Target, a metallothionein from Archangiaceae: MTKTPWNKAPWALLVTLLLTLPATAFANKCEKECKKDAKQCQDICKKYAGSGEQKCTQACVDEEKECTKECK

Starting design, an 81-residue minibinder: NPPLTKSQRRAILGLILESVRVILPIEAELERLGGASKKKEARFDELDEQLAGAVREAVDEDAAALGDLKRIKRDLEELAN

The predicted pose of the binder on its target:
Amino acid sequence: MTKTPWNKAPWALLVTLLLTLPATAFANKCEKECKKDAKQCQDICKKYAGSGEQKCTQACVDEEKECTKECK
Amino acid sequence: NPPLTKSQRRAILGLILESVRVILPIEAELERLGGASKKKEARFDELDEQLAGAVREAVDEDAAALGDLKRIKRDLEELAN
């Protein structure tokens, strides 16, 4: 929903700042979650994948790259 | 077996990660119980073994991993309650 900014300069600045802050914070948070998930993925590979650990670990790394792309 | 699609791999990883997140509180509860609930321990061991099997299915690019993981996650969530 669009709003007129003419008589809401203080709110417009606050809203603009909030929009940029959540988007910037979301991107940083998103990349941190990708790395956290990849670390957990690798730990899962060590625990569960048996002889397939290396192939499993590579899949975790590949998924981290794809996850990070979606943060941008 | 044809290679898993990117969408299938993403879904499989998500289900595995969610399953592990449910496992942590179950393990903590079983540790607090100190062996008092043998039925709960046995069910947990069964689901943990099934999770390992599903991970190996995913490594082999077997699409059955997706269905297996959906069931395993549901069963773990029921055990956690």

The site was a largely helical face of the target, with C41, I44, Y48, A49 and C56 forming a mostly nonpolar patch among charged residues. Binder helix 1 lay against target C41 and I44 and made salt bridges to target D37, K47, E66 and E70. Binder helix 2 gathered around target Y48 and continued to target K55 and C56. All structures and outcomes here were computed rather than measured, with each verdict resting on a prediction model's score for the interface.

## Candidate 1: D48E

D48E left predicted binding essentially unchanged. The aspartate on binder helix 2 had hydrogen-bonded to target Y48 and rested against it. Glutamate did both and added a salt bridge to target K47, perhaps too exposed to solvent to count for much. The starting design remained the template.

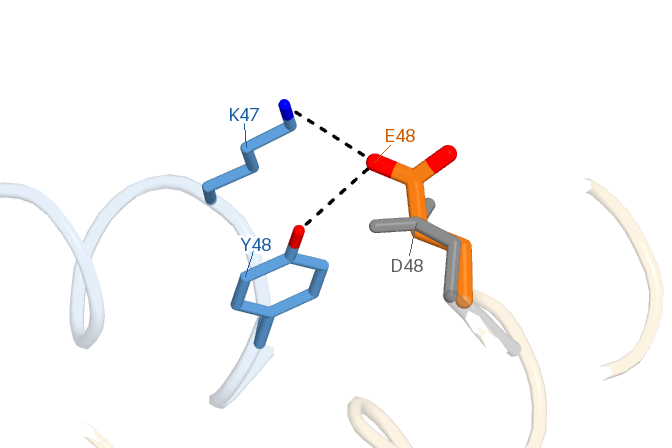
D48E beside target K47 and Y48, with the old side chain in gray, the new one in orange and target residues in blue. Dashes in these pictures mark polar contacts in a single prediction; the discussion ignores those that don't recur across predictions.

## Candidate 2: D48I

By the score, D48I was far inferior. The candidate could not be placed reliably on the target, so its contacts are unknown. Since glutamate had been tolerated, the likely problem was a branched, nonpolar side chain unable to hydrogen-bond to target Y48.

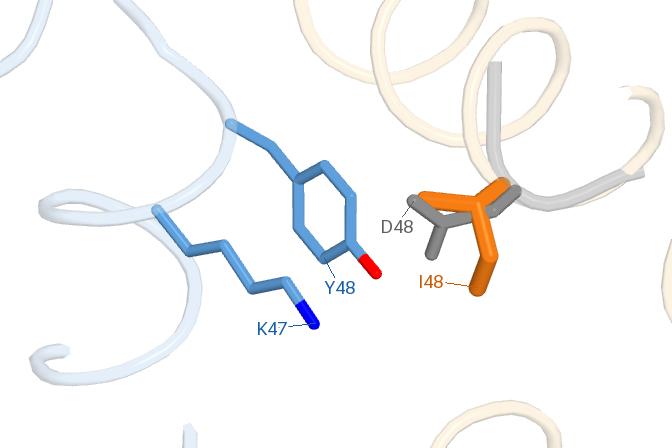
D48I laid onto the template's pose, with target K47 and Y48.

## Candidate 3: A52L

A52L was predicted to weaken binding greatly. The alanine on binder helix 2 had sat against target Y48, and with leucine no dependable complex emerged. Probably the helix approached that ring too closely to admit much more than a methyl group.

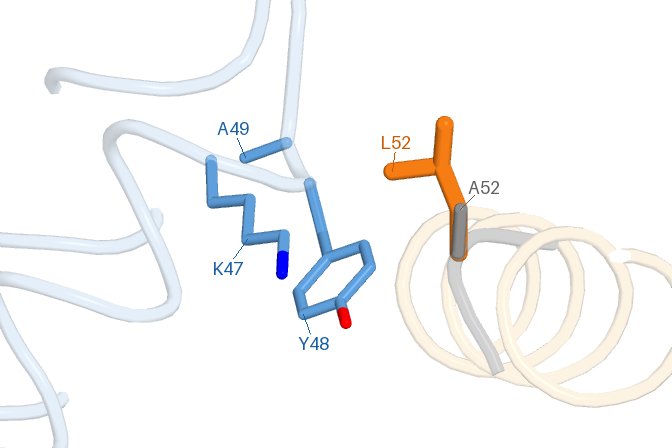
A52L superimposed on the template's pose, near target K47, Y48 and A49.

## Candidate 4: L13E

L13E scored far below the template. Leucine on binder helix 1 had packed against target C41 and E63, whereas the glutamate candidate had no well-defined binding mode. A carboxylate would plausibly be repelled by target E63 and make a poor cover for the cysteine.

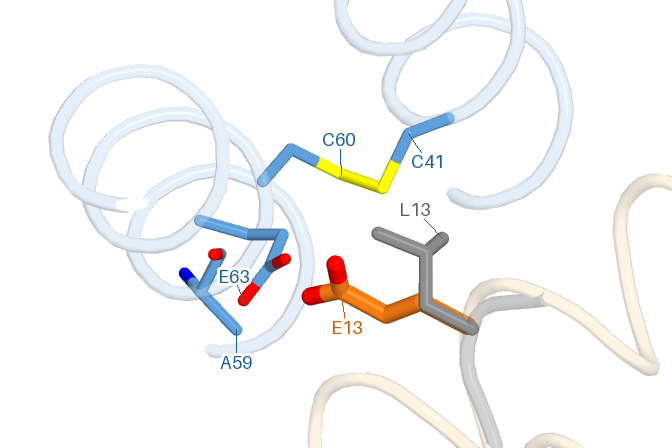
L13E laid onto the template's pose, with target C41, A59, C60 and E63.

## Candidate 5: V59H

With V59H, predicted binding fell sharply. Valine on binder helix 2 had nestled against target K55 and C56, its backbone hydrogen-bonded to that lysine. The new complex was too uncertain to read, but a polar ring may have been too bulky for this spot.

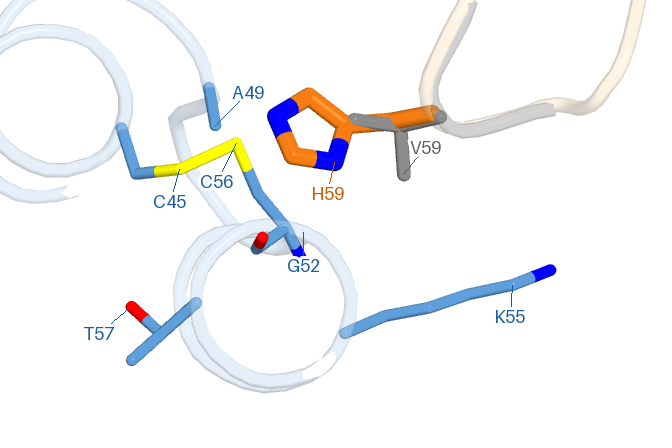
V59H overlaid on the template's pose, among target A49, G52, K55 and C56.

## Candidate 6: R56Q

R56Q was inferior by the score. Arginine had reached from binder helix 2 to hydrogen-bond with the backbone of target Y48 and lie against target A49. The shorter glutamine lost the bond and only grazed the alanine, which suggests that reach mattered in this template.

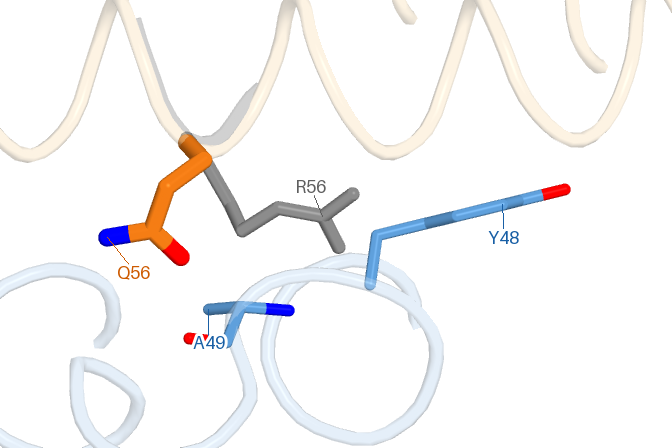
R56Q with target Y48 and A49.

## Candidate 7: L13Y

L13Y was predicted to strengthen binding greatly, and it became the template. Tyrosine contacted target C41 and E63, as leucine had, while binder R21 gained a hydrogen bond to target Q40. A broad aromatic ring may have covered the surface better, although the contacts alone hardly explain so large a gain.

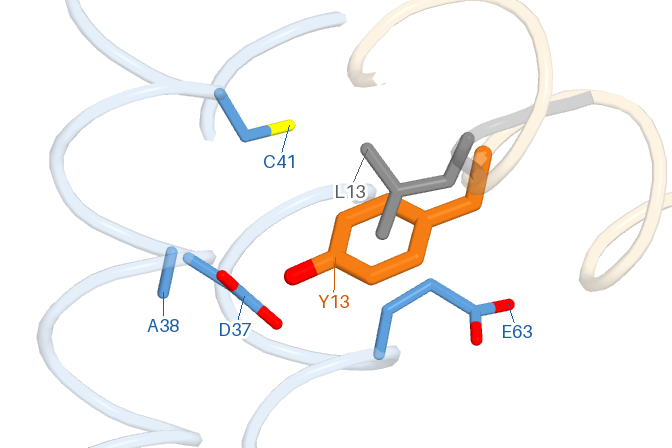
L13Y with target D37, A38, C41 and E63.

## Candidate 8: V59S

Made on the L13Y template, V59S was far inferior by the score. Where valine had fitted against target K55 and C56, serine merely brushed them, along with target A49 and G52. It probably offered too little nonpolar bulk to fill the space.

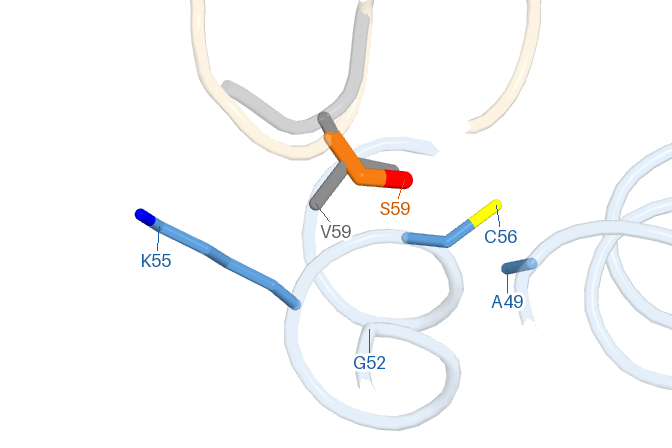
V59S among target A49, G52, K55 and C56.

## Candidate 9: Y13R

Y13R brought a large drop in predicted binding. Arginine still lay against target E63 but formed no salt bridge with it, and the tyrosine's contact with target C41 was gone. Taken with L13E, this suggests that the position needed to cover the cysteine, a job neither charge did well.

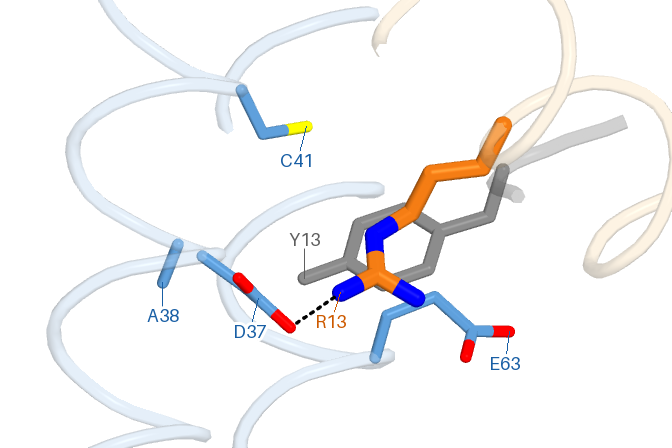
Y13R beside target D37, A38, C41 and E63.

## Candidate 10: L51K

The score put L51K far behind the template. Leucine on binder helix 2 had leaned on target Y48, whereas lysine made only a glancing contact with target I44. Helix 1 suffered too: binder K6 lost its packing against target E66, and binder L17 and R21 lost contacts with target Q40. A charge beside the nonpolar patch may have unsettled the wider interface.

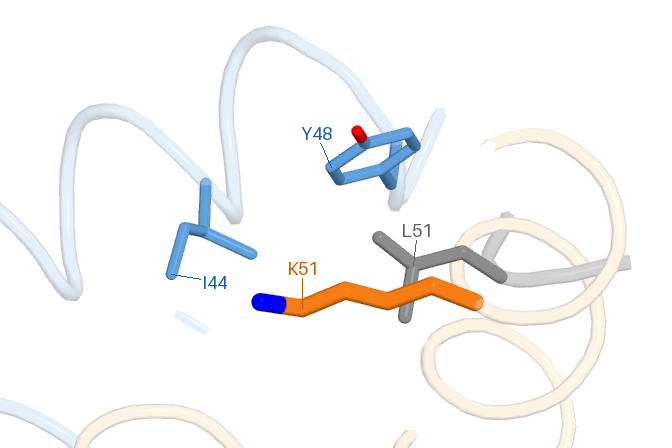
L51K with target I44 and Y48.

## Candidate 11: V20H

V20H was superior by the score and was carried forward with L13Y. On binder helix 1, histidine kept the valine's contact with target I44 and added a hydrogen bond to target Q40. Hydrogen bonds also appeared between binder Y13 and the backbone of target A38, and between the backbone of binder L17 and target Q40, though binder K6 lost packing against target E66. Spanning target Q40 and I44 may have seated the helix better.

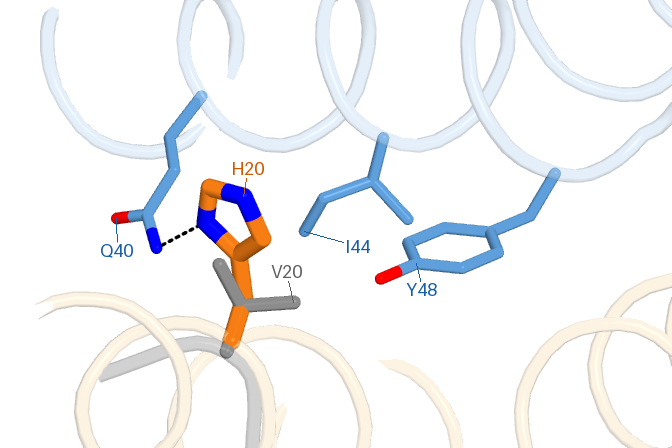
V20H with target Q40, I44 and Y48.

## Candidate 12: V59L

V59L scored level with the L13Y/V20H template and was not kept. Leucine preserved the valine's contacts with target K55 and C56 and also reached G52 in a target loop. Meanwhile, binder R56 let go of the target Y48 backbone and target A49, so the gain and losses may have cancelled.

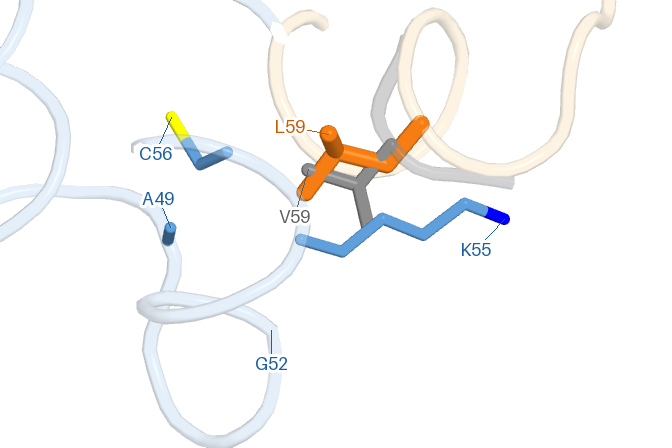
V59L among target A49, G52, K55 and C56.

## Candidate 13: R21S

R21S made no appreciable difference to predicted binding, and the template stood. Arginine on binder helix 1 had formed a salt bridge with target D37 and a hydrogen bond with target Q40. Serine made no lasting contact, and binder L17 and H20 also lost their hydrogen bonds to that glutamine. This polar network apparently contributed little overall, perhaps because water could replace it.

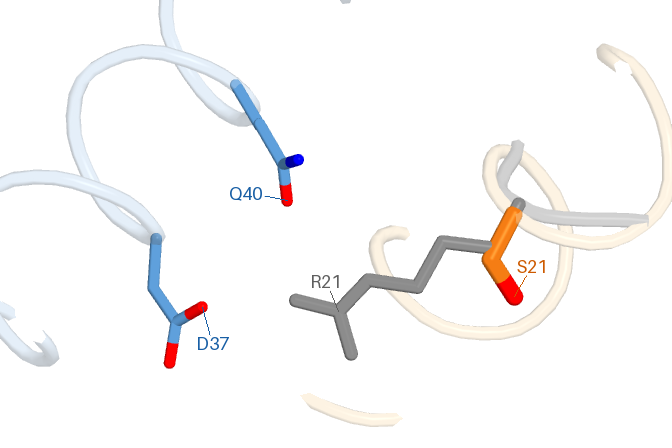
R21S with target D37 and Q40.

## Candidate 14: L51R

L51R was predicted to weaken binding severely. Arginine exchanged the leucine's packing against target Y48 for a hydrogen bond to it. Among other shifts, binder Y13 lost target A38 and E63 while picking up target A59. As with lysine, a charged side chain seemed a poor substitute for nonpolar contact here.

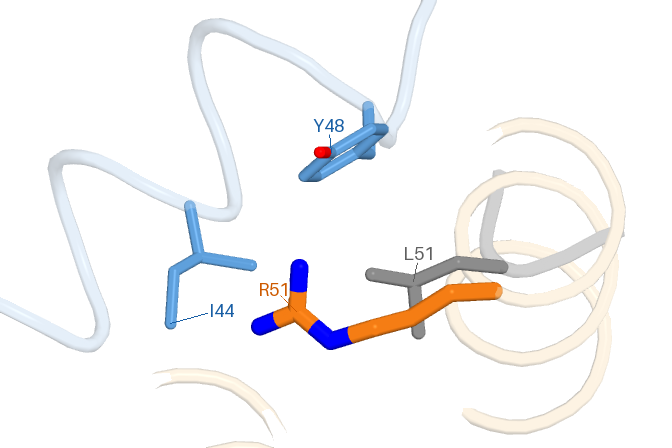
L51R beside target I44 and Y48.

## Candidate 15: Y13W

Y13W was comparable by the score, so tyrosine stayed. Tryptophan retained target C41 and E63 and extended to target C56 and A59. It gave up the hydrogen bond to the target A38 backbone, and binder V59 lost its backbone bond to target K55. Either aromatic ring appeared to serve, implying that the hydroxyl was dispensable.

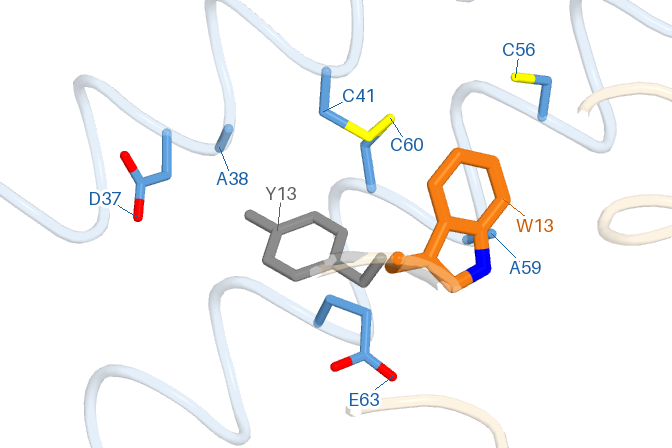
Y13W with target A38, C41, C56, A59 and E63.

## Candidate 16: V59T

Predicted binding held steady with V59T, which was not adopted. Threonine sat against target K55 and C56 and added target G52, though without the valine's backbone hydrogen bond. It has a hydroxyl like serine but a shape like valine, so the earlier trouble with serine was more likely size than polarity.

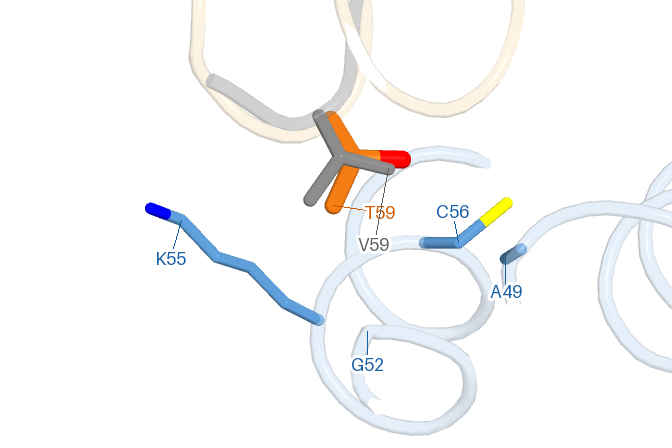
V59T among target A49, G52, K55 and C56.

## Candidate 17: L51F

L51F was predicted to strengthen binding and joined L13Y/V20H in the template. Phenylalanine maintained the leucine's contact with target Y48 and also packed against target I44. The larger hydrophobic side chain probably covered more of the central patch, consistent with the poor showing of lysine and arginine.

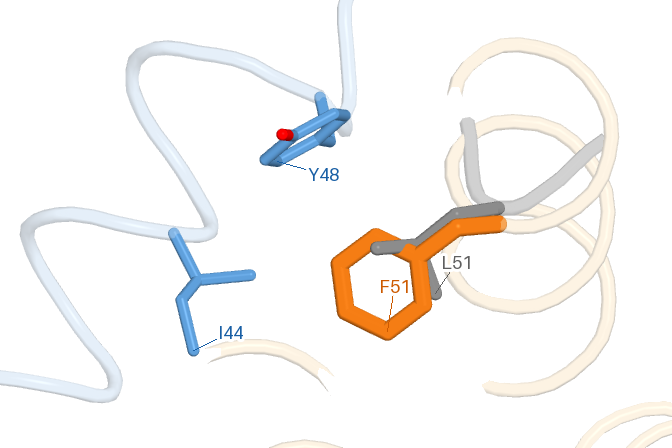
L51F with target I44 and Y48.

## Candidate 18: R21N

R21N was neither superior nor inferior by the score, and arginine was retained. Asparagine kept a hydrogen bond to target Q40 but lost the salt bridge to target D37, while the backbone of binder L17 lost its own bond to the glutamine. As with R21S, the salt bridge looked expendable.

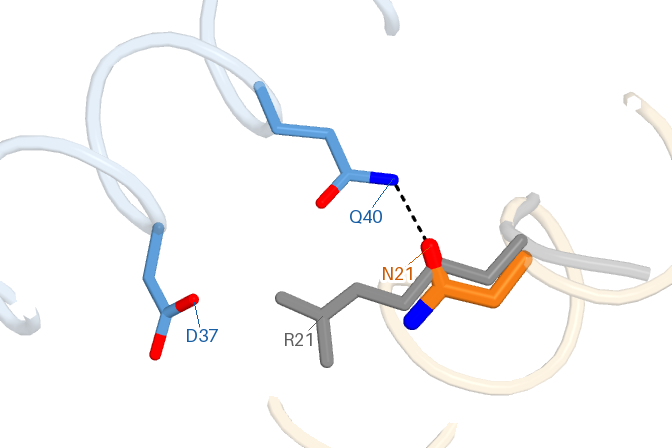
R21N beside target D37 and Q40.

## Candidate 19: H20I

H20I left predicted binding about where it was, and the template did not change. Isoleucine rested against target Q40, I44 and Y48, but the hydrogen bonds to target Q40 from binder H20 and the binder L17 backbone disappeared. Broader packing seemingly compensated, since both histidine and isoleucine reached a glutamine that valine had not.

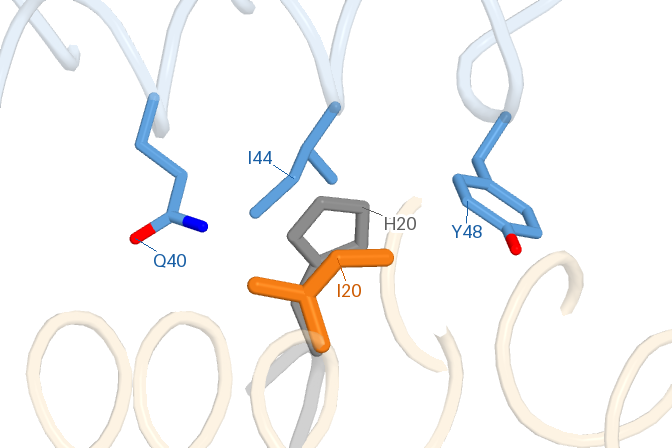
H20I with target Q40, I44 and Y48.

## What the target wants

The best design was L13Y/V20H/L51F, far superior to the start by the score and with a confidently predicted interface.

Its sequence: NPPLTKSQRRAIYGLILESHRVILPIEAELERLGGASKKKEARFDELDEQFAGAVREAVDEDAAALGDLKRIKRDLEELAN

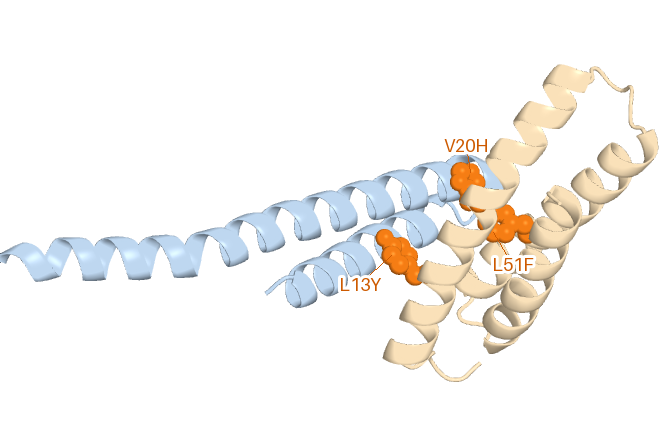
The final complex, with the target in pale blue, the binder in pale orange and the L13Y/V20H/L51F side chains as orange spheres.

The predictions favored a binder that covered target C41, I44 and Y48 closely. That meant an aromatic ring, tyrosine or tryptophan, at binder position 13 over target C41 and E63, and phenylalanine at binder position 51 across target I44 and Y48. Binder position 20 did best with a side chain spanning target Q40 and I44, whether histidine or isoleucine.

Elsewhere on binder helix 2, the predictions favored an acidic hydrogen-bonding partner for target Y48 at position 48, a small alanine at 52, and arginine over glutamine at 56. Binder position 59 called for a medium-sized valine, threonine or leucine against target K55 and C56.

The things to avoid in the binder were charge at 13 or 51, isoleucine at 48, bulk at 52, and either a very small side chain or a polar ring at 59. The salt bridges that were varied mattered little: neither adding one to target K47 nor removing one to target D37 appreciably changed predicted binding.